Q: The target is a polymerase beta nucleotidyltransferase domain-containing protein from the Asgard group, possibly just one domain. How does the starting 74-residue minibinder sit on it?

Target: MERKLLERLKKDFSKLAKDPEVLAILLYGSHARGEASSRSDIDICIVAPKTKDQVELLRKAWREVGGKYDLWLFEELPLYIQAEIIDTHKVVYCKDLPELFEYFYPYRKRIAEFRYRQKMALGDGLDS

Starting binder: GLEAIKRALAELLKEIQKALFREMDRRVEEVYQEAERRGSARSPAEVEREAREVARSMFSATKRFQRRYLRLLQ

Here is the predicted structure of the unmutated complex.
């Protein structure tokens, strides 16, 4: 199931993958976690940190793939969803994996700092 | 014209989505703040699980909103 879905995604996003602003196209959510049913949403994240126009890039993507997928730009998403993507994604397309890893690094740091601070706050309450 | 209207609607949808994501962040922070006020009633793992569920639930609602109005942007 996952292999067939990824093959379909690579085909459907092949045109968008040629856009020079697109660094990566990632599957996340229940399908990436292996928890999806046949009726689950298919969650797609477009990583395009250097895009000059986020709205037009998303409109272009919607025109090319239609309403089959829930499409978001990585930078639009709230921290908890960004963390899920970084932790669980499957790669549909990536222009340069080292570049994607470097792009994610400051987000990984921010997420780790948030998690650490919450643990320390709760740990102080537990130790008291 | 039509394309200008579609662009304006896309910008409005983006602003609405940003507000919903800020509310999601606020609700997640409330989960941690409530846990801190209660002290050792729950483990850090349980609080984190609740925060993650709140985030996923609100994101699911935001996706339903976007899907409903996506066709206005085409």
């Amino acid at each position: 199931m996952e292999r067939k879905l990824l093959e379909r995604l690579k085909k459907d996003f092949s045109k968008l993958a040629k856009d020079p602003e697109v660094l990566a196209i990632l599957l996340y959510g229940s399908h990436a976690r292996g928890e999806a049913s046949s009726r689950s949403d298919i969650d797609i994240c477009i990583v395009a940190p250097k895009t000059k126009d986020q709205v037009e890039l998303l409109r272009k993507a919607w025109r090319e793939v239609g309403g089959k997928y829930d499409l978001w730009l990585f930078e639009e998403l709230p921290l908890y969803i960004q963390a899920e993507i970084i932790d669980t994604h499957k790669v549909v397309y990536c222009k340069d994996l080292p570049e994607l890893f470097e792009y994610f690094y400051p987000y990984r740091k921010r997420i780790a700092e948030f998690r650490y601070r919450q643990k320390m706050a709760l740990g102080d309450g537990l130790d008291s | 014209g039509l394309e200008a209207i579609k662009r304006a609607l896309a910008e409005l949808l983006k602003e609405i989505q940003k507000a919903l994501f800020r509310e999601m962040d606020r609700r997640v922070e409330e989960v941690y703040q409530e846990a801190e006020r209660r002290g050792s009633a729950r483990s850090p793992a349980e609080v984190e699980r609740e925060a993650r569920e709140v985030a996923r639930s609100m994101f699911s609602a935001t996706k339903r909103f976007q899907r409903r109005y996506l066709r206005l942007l085409q």

A: Its two helices lie against the target. Binder Phe21 and Phe59 cover target Trp72 and Leu77, while binder Tyr32 meets target Phe114. Salt bridges flank these patches, including binder Glu3 to target Arg59 and binder Arg56 to target Glu84. All structures and binding effects here are computed, not measured.

Q: What does the binder swap p.Ala10Glu do in the first helix?

A: The predicted effect is negative. Alanine only grazes target Val55 and Arg59. Glutamate pairs with that arginine, but binder Glu3 loses its own bridge to it, and binder Arg7 loses target Val55 and Glu56. The new charge may disrupt an existing network.

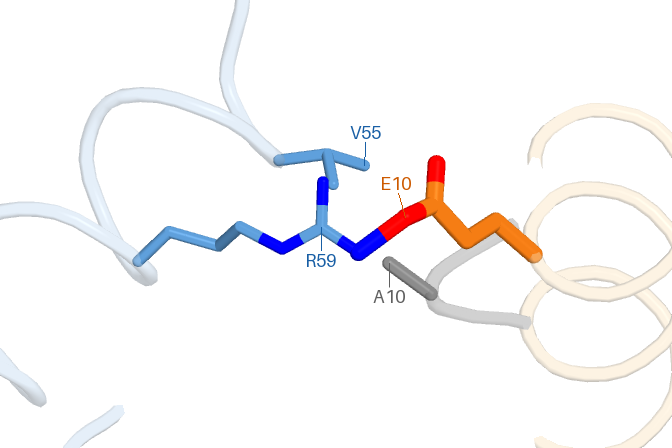
Binder p.Ala10Glu, old side chain gray and new orange, with target Val55 and Arg59 in blue. In every panel, a dashed line is a polar contact in that particular model; some don't hold up in repeat predictions, and the text doesn't count them.

Q: And p.Ala51Tyr, in the second helix?

A: It is computed to be strongly unfavorable. Alanine brushes target Tyr80, whereas tyrosine presses against target Tyr80, Phe114 and Gln118. Binder Arg56 and Phe59 lose target Glu84 and Tyr28, respectively, suggesting that the bulk displaces the helix.

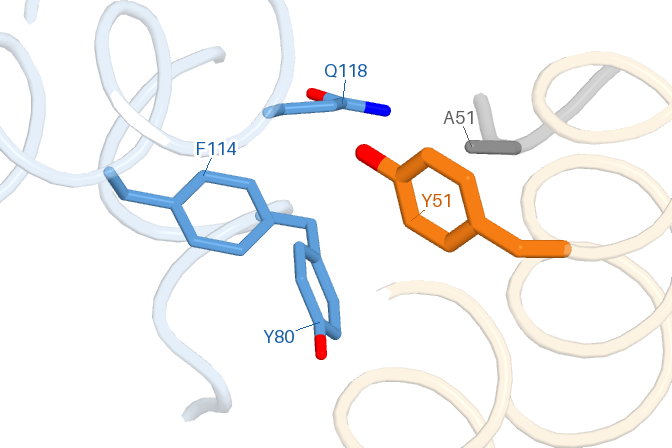
Binder p.Ala51Tyr with target Tyr80, Phe114 and Gln118.

Q: What about p.Phe21His with p.Glu36Trp, both in the first helix?

A: The predicted effect is neutral, so neither is kept. Histidine retains target Trp72 and Pro78, loses target Leu77 and hydrogen-bonds to the backbone of target Glu76. Tryptophan firms up a faint contact with target Ala121. Gains and losses may cancel.

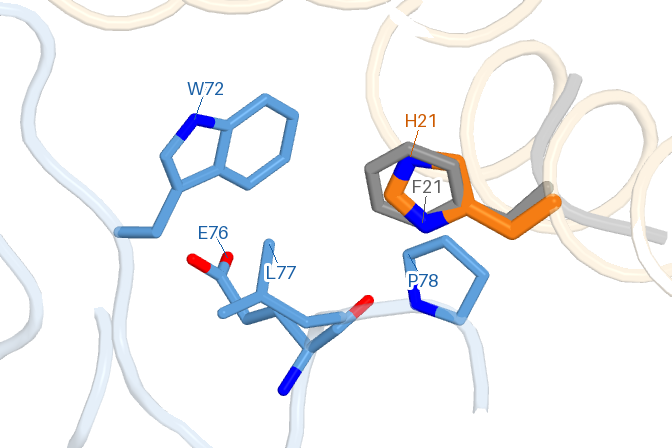
Binder p.Phe21His with target Trp72, Glu76, Leu77 and Pro78.

Q: How do p.Phe21Gln, p.Glu29Arg, p.Phe59Leu and p.Gln74Arg fare together?

A: The design is far less likely to bind, by the model. Binder Gln21 loses target Trp72, binder Leu59 loses target Tyr28, and binder Arg29 finds no stable partner, though the terminal arginine reaches target Trp62 and Arg63. Removing the aromatic rings plausibly hurts, but no swap is isolated.

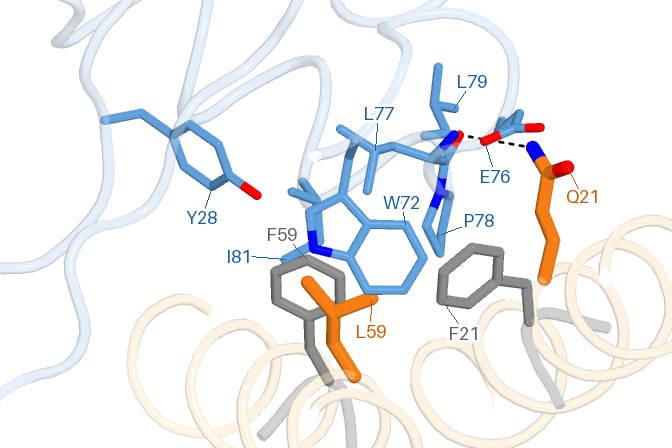
Binder p.Phe21Gln and p.Phe59Leu with target Tyr28, Trp72, Leu77 and Pro78.

Q: And p.Lys6Arg in the first helix, with p.Arg42Pro in the connecting loop?

A: Predicted binding is about unchanged, and neither is kept. Binder position 6 stays positive and still just skims target Arg59, while neither loop residue holds on to the target.

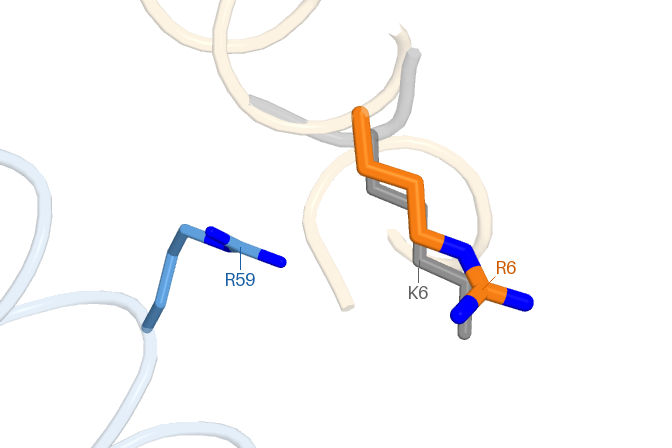
Binder p.Lys6Arg with target Arg59.

Q: What comes of p.Glu3Tyr with p.Phe21Arg?

A: The pair is computed to be unfavorable. Tyrosine forfeits the salt bridge to target Arg59. Arginine hydrogen-bonds to the backbone of target Glu75 but leaves target Trp72. Either loss could matter.

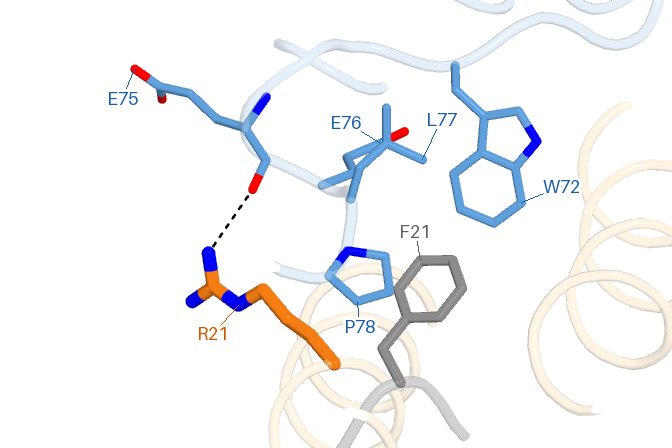
Binder p.Phe21Arg with target Trp72, Glu75, Leu77 and Pro78.

Q: What about p.Met24Ser, in the first helix?

A: The predicted effect is positive, making this the best design so far. Methionine rests against target Pro78 and Ile81; serine hardly reaches the proline. Binder Glu11 gains target Val55, and binder Glu48 bridges to target Arg115. The smaller residue may let the helices settle differently.

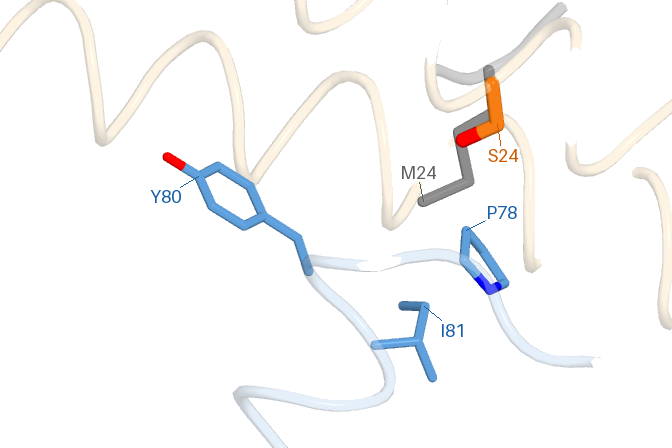
Binder p.Met24Ser with target Pro78, Tyr80 and Ile81.

Q: With that carried forward, what do p.Tyr32Phe and p.Leu73Val do?

A: They make binding more likely, by the model, and both are kept. Phenylalanine trades a hydrogen bond to target Tyr80 for nonpolar contact, retaining target Phe114, Gln118 and Leu122. Near the binder's end, valine makes a backbone hydrogen bond to target Arg59, where leucine has no lasting contact in the preceding design. The credit cannot be divided.

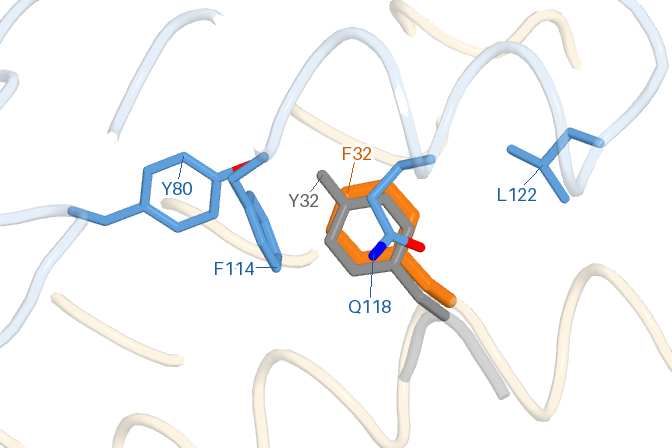
Binder p.Tyr32Phe with target Tyr80, Phe114, Gln118 and Leu122.

Q: And p.Lys6Glu with p.Val28Trp, along the first helix?

A: The predicted effect is strongly negative. Glutamate bridges to target Arg59, and tryptophan adds target Leu79 to valine's partners, target Tyr80 and Phe114. Binder Phe32 loses both those rings, perhaps crowded out by the tryptophan.

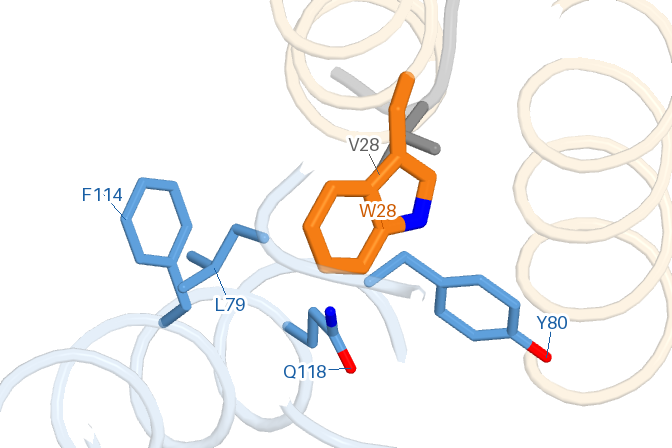
Binder p.Val28Trp with target Leu79, Tyr80 and Phe114.

Q: How does the trial of p.Ala35Ile and p.Arg56Lys go?

A: It is computed to be highly unfavorable. Isoleucine meets target Leu122 more fully than alanine, but nearby binder Phe32 loses target Tyr80 and Phe114. Lysine drops the bridge to target Glu84 while staying near the like charge of target Arg33. Either swap could be responsible.

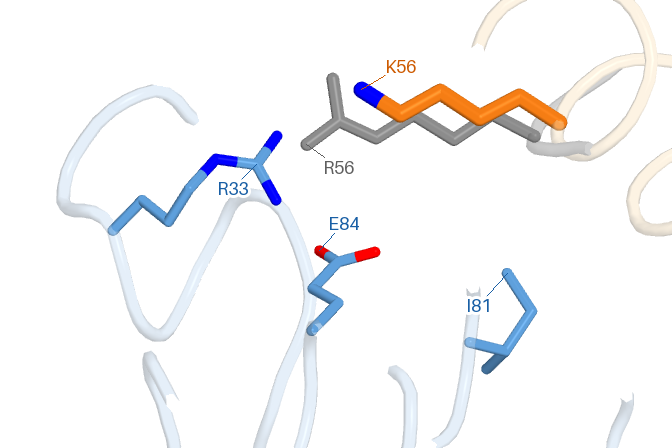
Binder p.Arg56Lys with target Arg33, Ile81 and Glu84.

Q: What about p.Ser24Met with p.Gln66Arg?

A: The prediction is roughly level, so neither is kept. Methionine regains target Pro78. In the second helix, arginine leaves target Trp62 and bridges to target Glu76, which binder Lys14 releases. This pairing could mask a cost of restoring methionine.

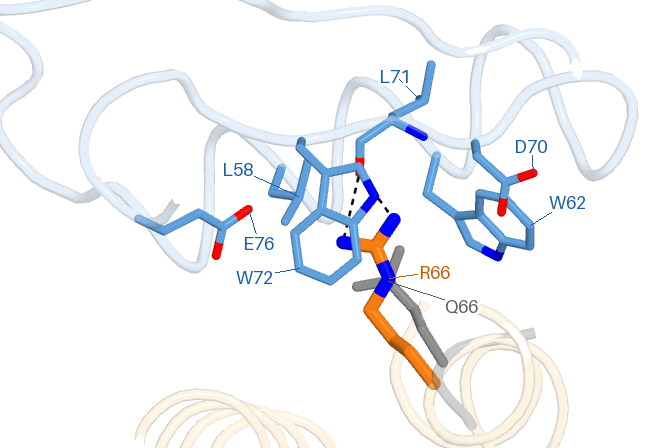
Binder p.Gln66Arg with target Trp62, Leu71, Trp72 and Glu76.

Q: And p.Lys6Tyr alone?

A: Binding becomes far less likely, by the model. Like lysine, tyrosine only brushes target Arg59, so its own contacts don't explain the drop. Elsewhere, binder Ala10, Phe32 and Pro44 lose target Arg59, Tyr80 and Lys119, respectively.

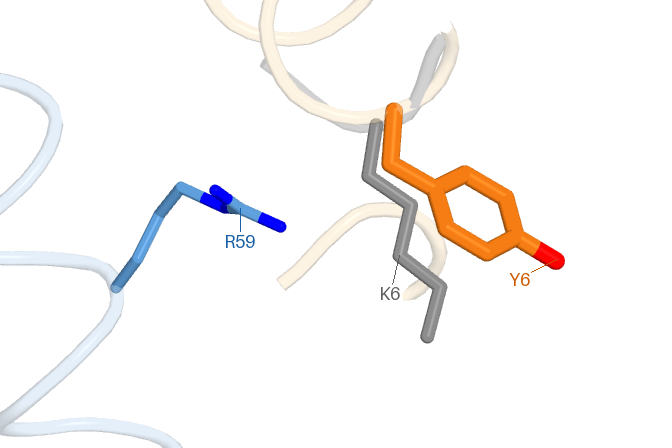
Binder p.Lys6Tyr with target Arg59.

Q: What do p.Lys6Trp and p.Val28Ile do together?

A: Their predicted effect is strongly negative. Tryptophan lies against target Val55 and Arg59, while binder Ala10 loses that arginine. Isoleucine gives up valine's hold on target Tyr80 and Phe114. Added bulk may shift the first helix.

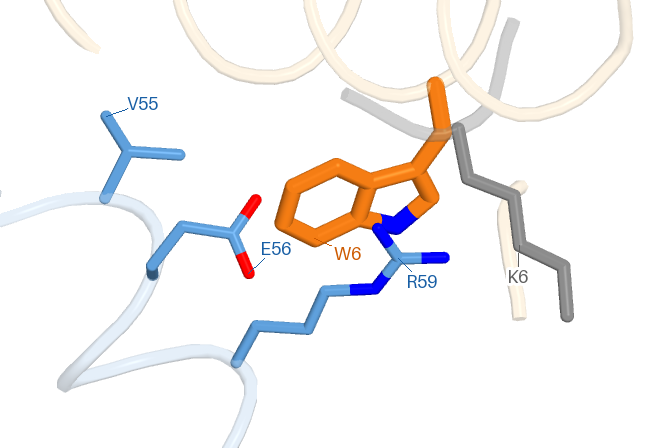
Binder p.Lys6Trp with target Val55, Glu56 and Arg59.

Q: How about p.Lys6Asp, p.Arg7Met, p.Arg56Leu and p.Arg67Leu?

A: The set is computed to be very unfavorable. Aspartate and methionine find no stable partners, and removing the arginines breaks their bridges to target Asp53, Glu56, Glu84, Asp41 and Asp70. These acidic patches probably prefer positive partners, though no swap is isolated.

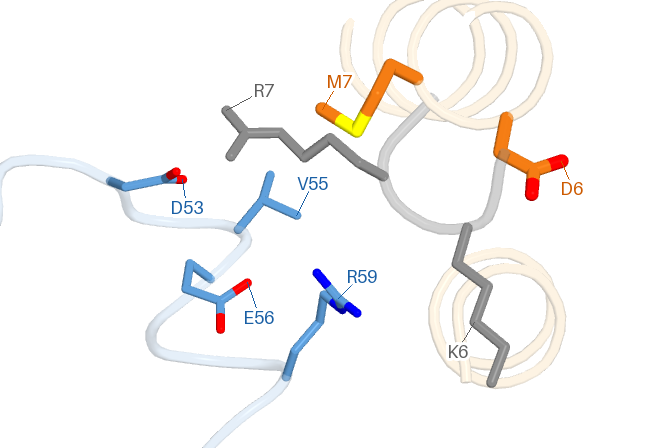
Binder p.Arg7Met and p.Lys6Asp with target Asp53, Val55, Glu56 and Arg59.

Q: And p.Glu36Ala, p.Glu48Asp, p.Ser57Arg and p.Gln74Arg?

A: Together they are computed to be favorable, and all are kept. Alanine loosens the contact with target Ala121. Aspartate preserves the hydrogen bond to target Tyr80 and the bridge to target Arg115. Binder position 57 remains unengaged, while binder Arg74 exchanges a backbone hydrogen bond to target Arg59 for contact with target Arg63. The contacts don't single out a cause.

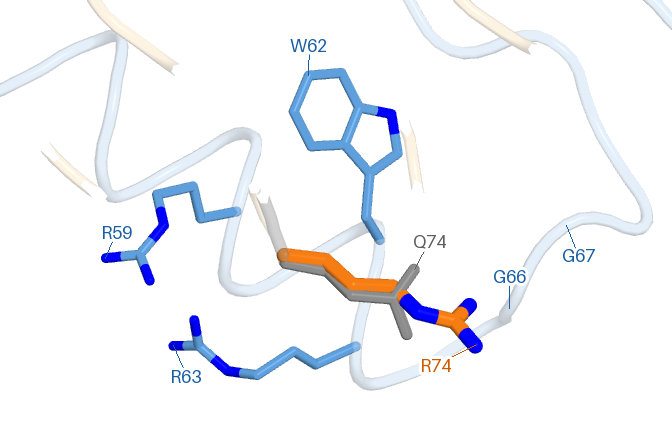
Binder p.Gln74Arg with target Arg59, Trp62 and Arg63.

Q: What follows from p.Phe32Tyr with p.Ala35His?

A: Against the best design so far, the predicted effect is negative. Tyrosine hydrogen-bonds to target Tyr80 but loses target Phe114, while histidine, like alanine, scarcely reaches target Leu122. The lost ring contact may matter, though histidine could contribute.

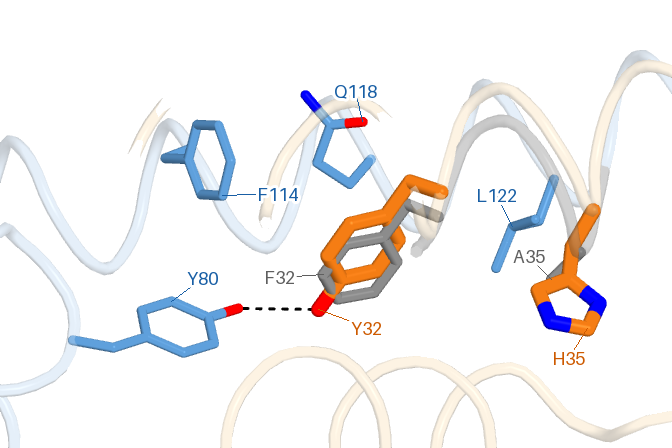
Binder p.Phe32Tyr and p.Ala35His with target Tyr80, Phe114, Gln118 and Leu122.

Q: Which design is best overall?

A: It is this one: GLEAIKRALAELLKEIQKALFRESDRRVEEVFQEAARRGSARSPAEVDREAREVARRMFSATKRFQRRYLRLVR

It carries p.Met24Ser, p.Tyr32Phe, p.Glu36Ala, p.Glu48Asp, p.Ser57Arg, p.Leu73Val and p.Gln74Arg. By the model, it is far more likely to bind than the start, and its interface is confidently predicted.

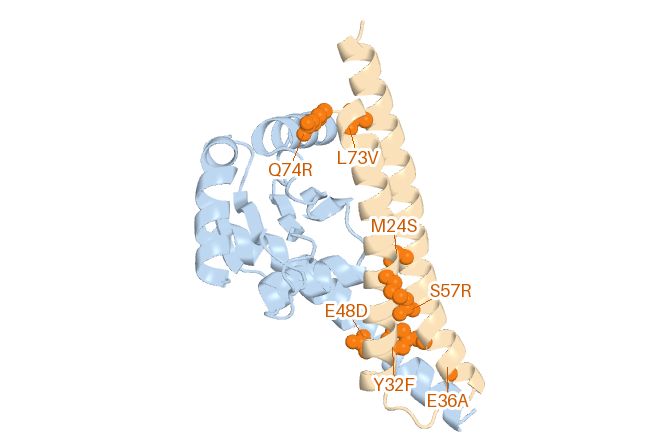
The final complex, target pale blue and binder pale orange, with side chains changed from the start as orange spheres.

Q: What does this target want from a binder?

A: The predictions favor aromatic rings at binder positions 21 and 59, over target Trp72 and Leu77, and phenylalanine at 32, against target Phe114 and Leu122. Around these, they favor complementary charges: binder Arg7, Lys14, Arg56, Lys63 and Arg67 face acidic residues, while binder Glu3 and Asp48 pair with target Arg59 and Arg115. Much of this rests on contacts and combined swaps.

They also favor compact residues at binder positions 10, 24, 28 and 51, and lysine or arginine at 6. They disfavor stripping out the bridging arginines, and adding bulk or charge that wins a local contact at the expense of existing ones.